Fitting a nanobody to a MIP18 family-like protein

This site poses a problem of mixed chemistry. Acidic and basic side chains lie among leucines and prolines, so a binder has to cover nonpolar patches without stranding the charges beside them. The target is a MIP18 family-like domain-containing protein from Actinomycetes, and the binder is a nanobody. All structures and outcomes here come from a prediction model, and real binding may differ.

Target sequence: MPALDQLARRALDTVYDPELDEPITDLGFVRSIEASGGELTVHLRLPTSFCSPNFAYLMASDAKDVLGELPGAERVVVRLDDHHDSDRINRGLAADAGYRGTFGSEAEKDLDELRLTFRRKAHTAAMERALTALLRADEDLAEEQLHDVALKDLPDGRTTSALLRRREALGLSTAPDEPVLVDDNGEPYPREEVPVRLRFARAIRISIDGNAHFCRGLLRTRYPDSAADQAPRDPSPSSEEARAS

Starting nanobody: QVQLVESGGGLVQPGGSLRLSCAASGFKFVHYIVAWFRQAPGKEREGVSWLEVEDGIPTYVDSVKDRFTISRHNANNTVYLQMNMLKPEDTAIYYCAATLLRGPIFRSSSYKYWGQGTQVTVSS

A model of the two together, with the target as the first chain:
């Protein structure tokens, strides 16, 4: 069994669409993974030819980075297929080792700002998912009491794991006593603001979930065989969380 | 404070077996990726095995595949490395490491928390 292509699939599971906050593998954006003689070639495909070139570049660049670390991956090629900007993006990726100056400090600053914006949205949605799950599990808990909920009070499970990872990615504390509901700087909101802040977080989460659903559908229309590559994003799936809804 | 403690190292003959343990305090392994790295004298630290603890999904380098098994015991907050059919080239200090992030998990630089290491010596 070729170990390199399986390692590549697992590595690509860590590459997220910045807007949709889902793995590019689960979204079906990985068209093919080919491993031969230490060369690893990955083709990506997106729901439209006009998907944001910034998001397309971030996903492709992140994919190349994680694949480049793999044992036995001596050469990594990531190609974006069928995009209006494919030639520009693919040339930029191919030049990465030799043209770091082309994507110099100004280009990296622009990418860093974009990443930060969407990491903050992903974290906001993760806080909402965790707090909503807690409210569903405890009928006696009022929304204003969420001010007092710490990370240690959250149940073990994928929702909590997802929040912790997104908080860590922002450089915010994951200590057990830290409050769950915090602003972009890790500071708790005043108790009286919690209902409004949870509503804002819910709007962010709904937007992310709706865009992901829509983009999966567009991808299937554009590439009918992509349906076999898509995996359901849970909102139903831990049996305990599903029962609470 | 977060702490990882390895145990189970020792001296063993070629073909023998050892079981390494990594116990965590100050956080729950279930949310983490846990890895075993090793460092032989005069060599760079290299990855051996990785576990996505929540799902129980293991990964191994080819040189240890079918000989080593990474596993978990969530109730004790412990990860194990069962090492069978040991060879002299397996001689190294073995380190347990953990990270929340799922980015480049194969590099040692991706890991925030480290144990002190436990020596494994395979010699006749």

Residues are numbered sequentially along each chain, without an antibody numbering scheme. At the start, the binder's CDR1 loop lies against target D156, T160, S161 and L164, while CDR2 reaches R10, R158 and S161. CDR3 spans the target's T14, its E69 to P71 stretch and the helix bearing L164, R165 and E168. Each mutant is made from the baseline, the best design so far, and compared with it. Edits always refer to the binder.

1. The mutant with D55->Q and K112->S is predicted to bind far less tightly than the baseline. Before the edits, D55 forms a salt bridge with target R158, and K112 forms one with target E168. With both made neutral, the model cannot place the binder reliably. Lost charge pairing is a plausible cause, though the edits cannot be separated.

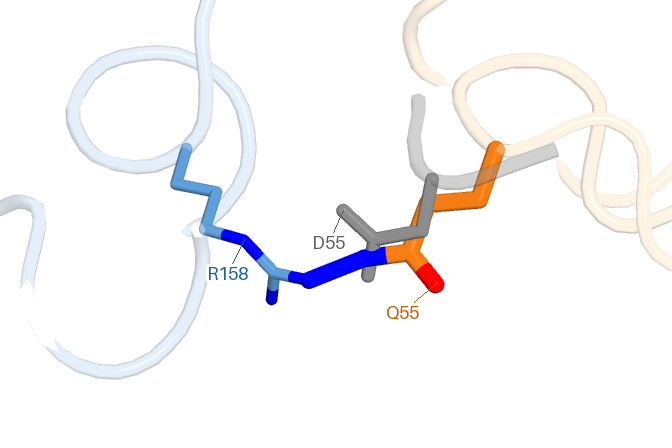
D55->Q near target R158, with the old side chain in gray, the new one in orange and target residues in blue. Each close-up shows one of several predicted models, with close polar atoms joined by dashes; the text follows the consensus of the predictions, so the two can differ.

2. V53->T in CDR2 improves predicted binding. Valine has no stable contact, while threonine, similar in shape but carrying a hydroxyl, just brushes target R165. Binder H31 gains contact with target D156, and binder W50 with target M1. However, binder D55 loses its bridge to target R158, and binder E54 its hydrogen bond to that residue's backbone, so the contacts do not clearly explain the gain. This mutant becomes the baseline.

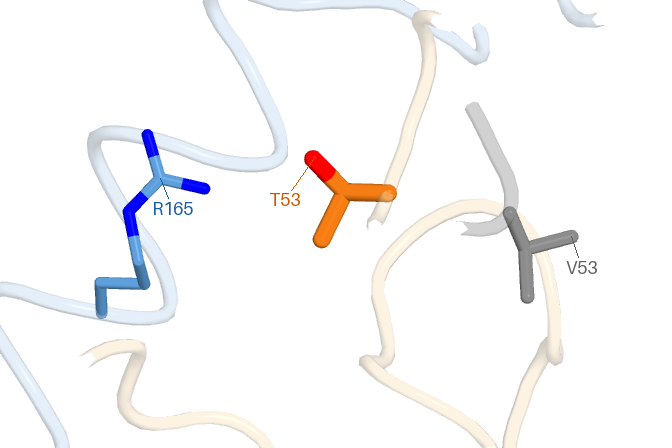
V53->T beside target R165.

3. L101->W in CDR3 is likely a setback. Leucine rests against target E168, whereas tryptophan finds no lasting partner, and neighboring binder L100 loses target T174. Binder F106 gains target L7 and binder R107 a hydrogen bond to the backbone of target E69, but these do not compensate. The large ring may fit poorly where leucine lay.

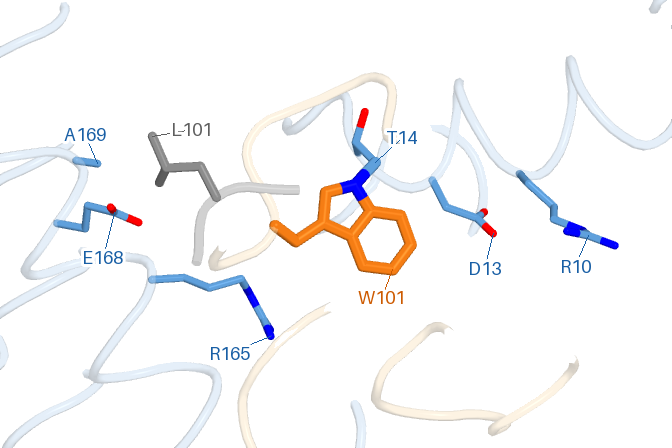
L101->W with target residues including R165, E168 and A169.

4. With D55->L and L101->I, the binder is expected to hold the target much more weakly, and its position becomes uncertain. In this baseline D55 only grazes target S239, and L101 lies against target E168. Removing an acid near the target's arginines could be costly, as could moving the branch in leucine's side chain closer to the backbone.

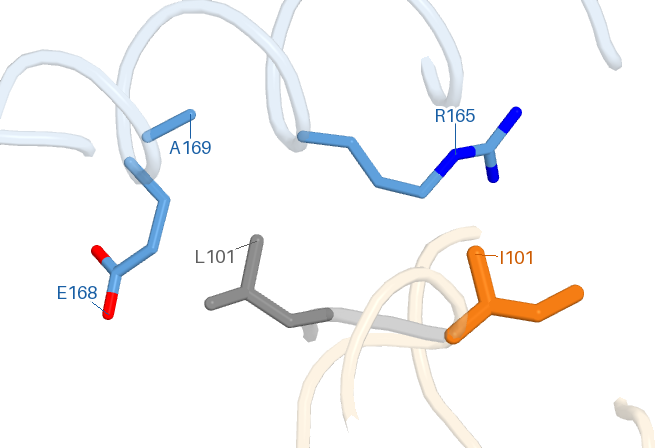
L101->I near target R165, E168 and A169, with the mutant laid onto the earlier design's pose.

5. The CDR3 pair P104->Y and R107->H severely impairs predicted binding, leaving no trustworthy model of the complex. In the baseline, P104 sits against target V66 and E69, and R107 both lies along E69 and forms a salt bridge with it. Tyrosine is bulkier than proline and frees the backbone, while histidine is shorter than arginine and mostly neutral. Either change might unseat the loop.

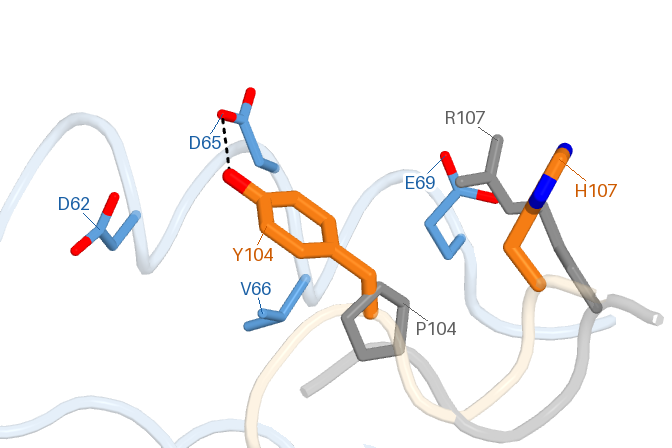
P104->Y and R107->H with target D62, D65, V66 and E69.

6. D55->G with F106->V is likely a large setback, and no dependable binding pose emerges. D55 has only its faint contact with target S239, but the F106 ring covers a nonpolar patch of target M1, L70 and P71. Valine is probably too small to do the same, although the glycine may share the blame.

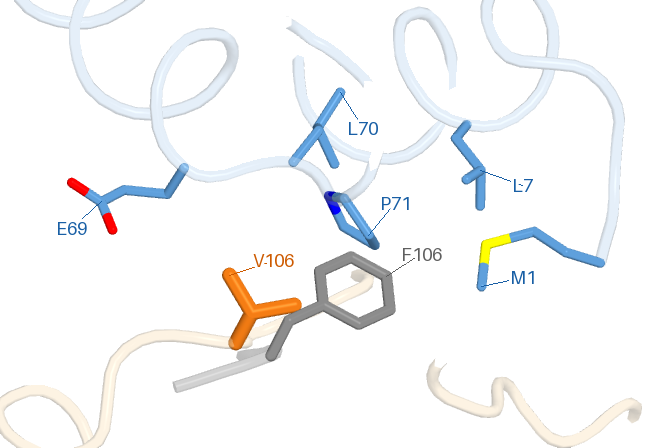
F106->V with target M1, L7, E69, L70 and P71.

7. The mutant carrying R102->N and F106->V is modelled as binding far more weakly. R102 lies against target T14 and R165, despite the like charge of R165, and asparagine keeps only T14. V106 leaves the nonpolar patch and merely skims target E69, while binder W50 and T59 both lose target M1. This supports a need for a larger side chain at 106, without isolating it.

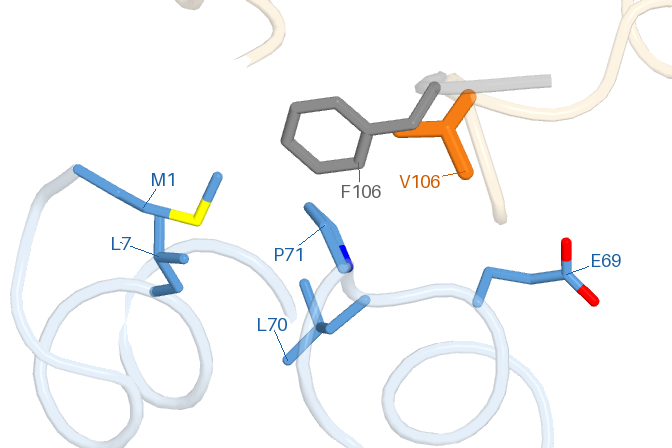
F106->V, from the mutant that also carries R102->N, with target M1, L7, E69, L70 and P71.

8. Combining E54->I and K112->H sharply reduces predicted binding, and the model settles on no reliable placement. Baseline E54 lightly contacts target G157 and R165, and K112 pairs with target E168. Isoleucine puts a hydrocarbon in polar surroundings, and histidine is a poor substitute for lysine's charge. Both mutants that replace K112 fare badly, but each also removes an acid from CDR2.

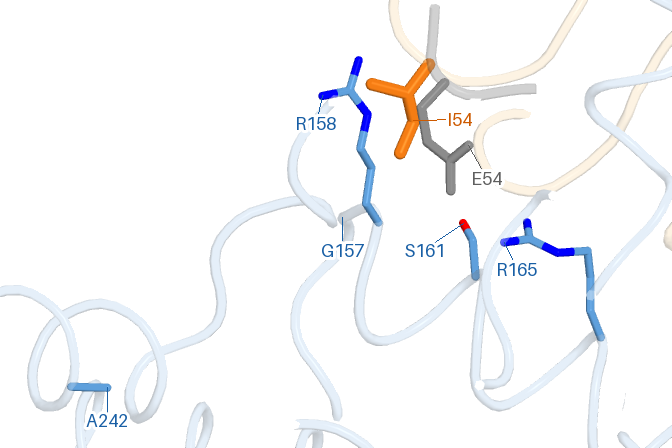
E54->I with target residues including G157, R158, S161 and R165.

9. D55->E with G103->L is likely a step backward. The longer acid trades a faint contact with target S239 for a salt bridge to target R158. Meanwhile, G103's light contacts with target T14 and V66 vanish with leucine, and binder L100 loses target T174. The loop may need glycine's flexibility, and a new salt bridge does not guarantee a better design.

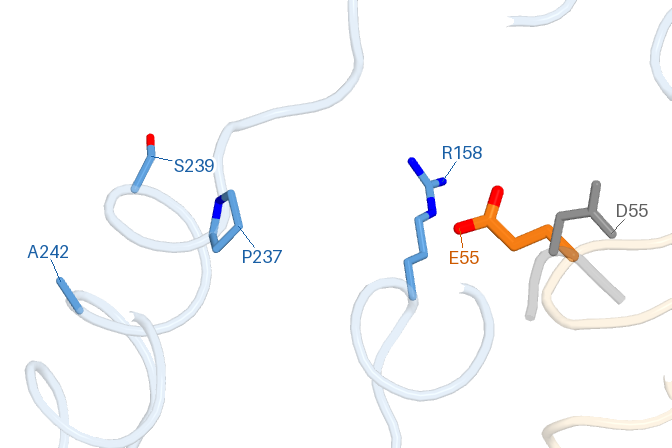
D55->E with target R158, P237, S239 and A242.

10. The E54->T and G56->T mutant is predicted to bind less tightly than the baseline. T54 gives up the glutamate's light contacts with target G157 and R165. T56 just reaches target R10, where glycine had no steady partner, and the backbone of binder I57 gains a hydrogen bond to R10. The lost negative charge or a stiffer CDR2 may outweigh these additions.

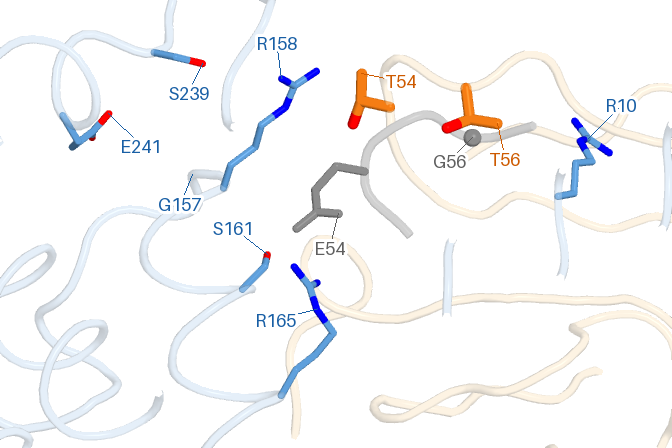
E54->T and G56->T with target residues including R10, G157, R158 and R165.

11. Together, E54->D and S108->E strengthen predicted binding. The shorter acid loses its light contacts with target G157 and R165, and position 108 has no stable partner before or after. The gains lie elsewhere: binder K28 settles against target D156, the backbone of binder I57 bonds to target R10, and binder R107 adds a salt bridge to target D65. The benefit may be indirect, and neither edit can be credited alone. Both enter the baseline.

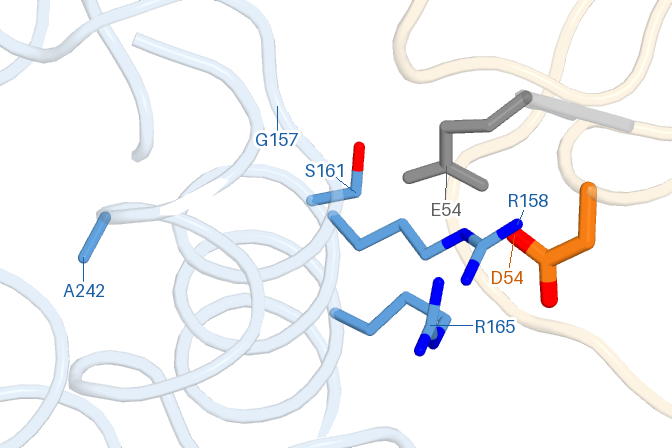
E54->D with target residues including G157, R158, S161 and R165.

12. T59->I with R102->L is likely a wash. Isoleucine gives up threonine's hydrogen bond to target R10 but keeps target M1 and nestles against P2 and R10. Leucine keeps target T14 and R165, adds Y16 and removes the like-charge pairing with R165. Binder E52 gains a salt bridge to target R10, while binder R107 no longer lies along target E69. Gains and losses appear to cancel, and the baseline stays.

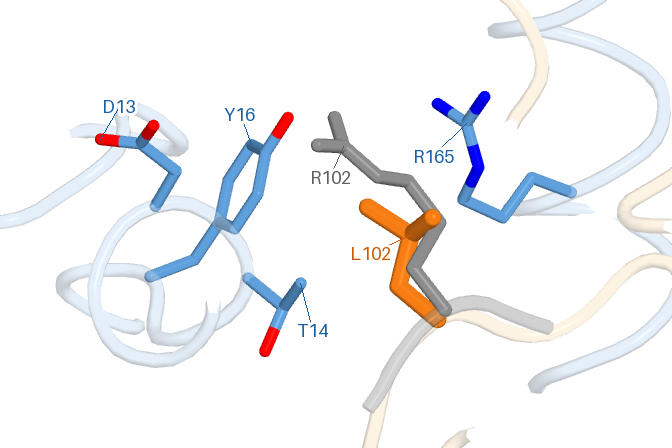
R102->L with target D13, T14, Y16 and R165.

13. The I105->T mutant is expected to bind far less tightly. I105 hydrogen-bonds to target E69 through its backbone, yet threonine, with the same backbone atoms, holds no steady contact. Binder K28 also loses its close fit against target D156, and binder W50 and T59 lose target M1. Since this edit stands alone, it suggests that isoleucine helps shape CDR3 and thereby seat the whole binder.

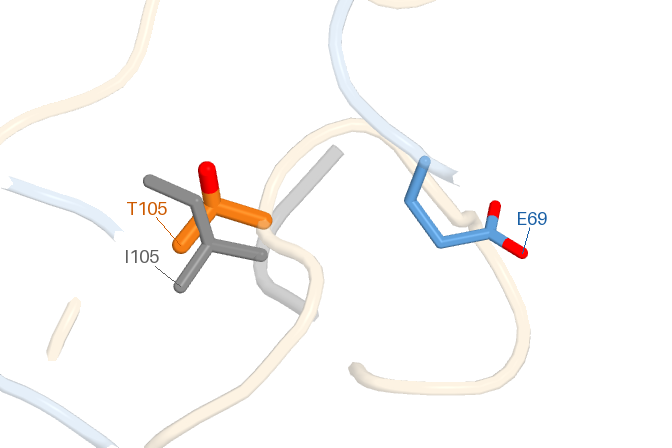
I105->T beside target E69.

14. I57->T with F106->W greatly weakens predicted binding. Tryptophan keeps the phenylalanine's contacts with target E69, L70 and P71, adds A11 and hydrogen-bonds to the E69 backbone. T57, however, loses the backbone bond to target R10. Binder D62 gains target M1, but binder T59 loses it, binder K28 slips from target D156 and binder R107 loses its bridge to target D65. A well-fitted ring can evidently accompany a poorer interface, and either edit could be responsible.

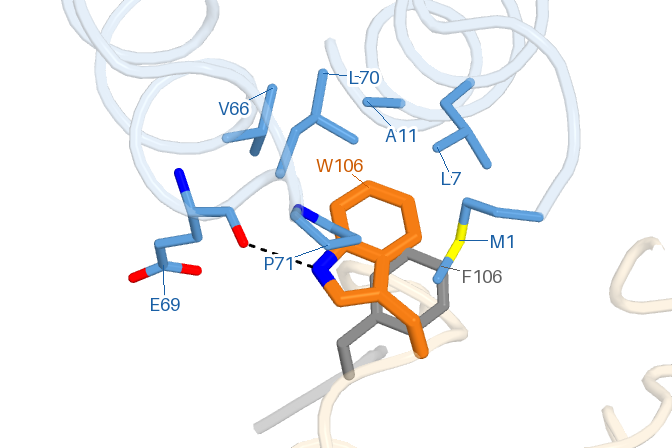
F106->W with target residues including A11, E69, L70 and P71.

15. L100->G with G103->L is likely a major setback, with the binder's placement left unresolved. L100 covers target L164, E168 and T174, and glycine has no side chain to replace it. G103 passes lightly over target T14, V66 and E69, where leucine may distort the loop. Both mutants containing G103->L lose ground, though neither tests it alone.

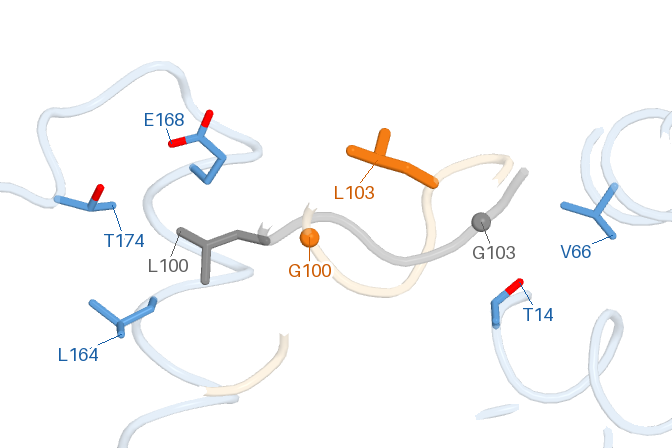
L100->G and G103->L with target T14, V66, L164, E168 and T174, with the mutant laid onto the earlier design's pose.

16. The mutant with G26->A and L100->I is computed to bind less tightly. Position 26 in CDR1 only grazes target P176 as either residue. I100 keeps target L164 and E168 but exchanges T174 for R165. Leucine's shape may suit this helix better, or alanine may strain CDR1; the contacts do not settle which.

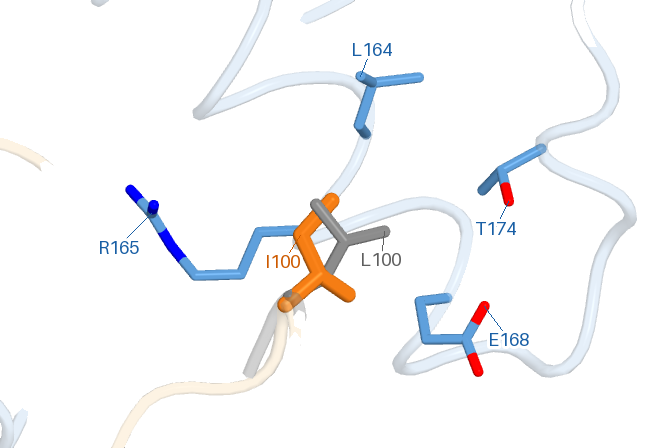
L100->I with target L164, R165, E168 and T174.

17. F29->V in CDR1 with P58->T in CDR2 improves predicted binding. Neither position holds a steady target contact before or after, so the edits may act through loop shape. Binder D55 regains its salt bridge to target R158, binder F106 adds target L7, and binder L100 trades target T174 for R165. Binder K28 loses its close fit against target D156, and binder I57 its backbone bond to target R10. Both edits are kept.

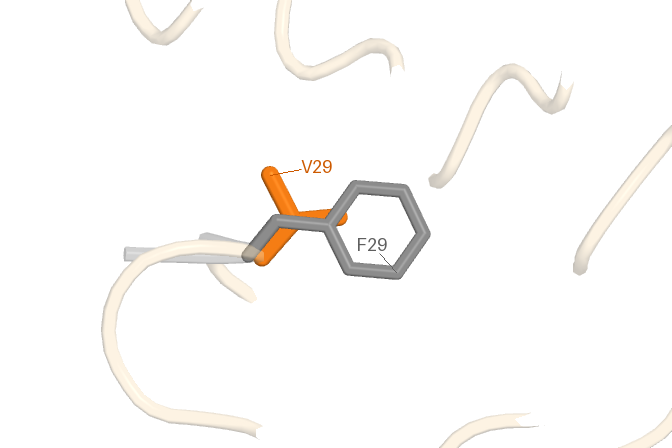
F29->V, with no target residue close enough to be drawn.

That mutant is the best design overall, carrying F29->V, V53->T, E54->D, P58->T and S108->E. It is predicted to bind far better than the starting nanobody, with a confidently modelled interface.

Final nanobody: QVQLVESGGGLVQPGGSLRLSCAASGFKVVHYIVAWFRQAPGKEREGVSWLETDDGITTYVDSVKDRFTISRHNANNTVYLQMNMLKPEDTAIYYCAATLLRGPIFRESSYKYWGQGTQVTVSS

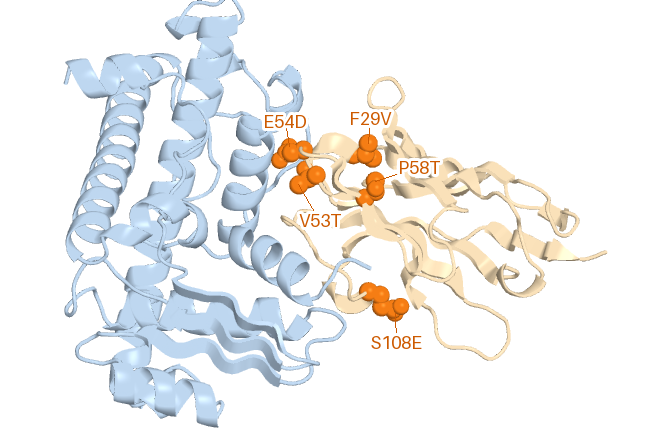
The final complex, with the target in pale blue, the binder in pale orange and side chains that differ from the start as orange spheres.

For this target, the predictions favor acids in CDR2 facing its arginines: binder E52 pairs with target R10, D55 pairs with target R158, and D54 rests against R158 while bonding to target S161. Basic K28 and R107 answer target D156 and E69. Binder H31 covers target D156, T160, S161 and L164, and binder T59, Y60 and D62 hold target M1.

In CDR3, the predictions favor leucine at 100 against the target's L164 helix, and phenylalanine at 106 over target M1, L7, L70 and P71. Position 102 appears to accept a long side chain, charged or nonpolar, against target T14 and R165. L101, G103, P104 and I105 seem best retained, perhaps for loop shape.

The clearest edits to avoid are L101->W and I105->T, each tested alone. Paired edits also argue, less firmly, against neutralizing 54, 55, 107 or 112 and against shrinking 100 or 106. The predicted gains all come from positions with little or no direct contact when edited, so the residues that shape the loops deserve as much attention as those that touch the target.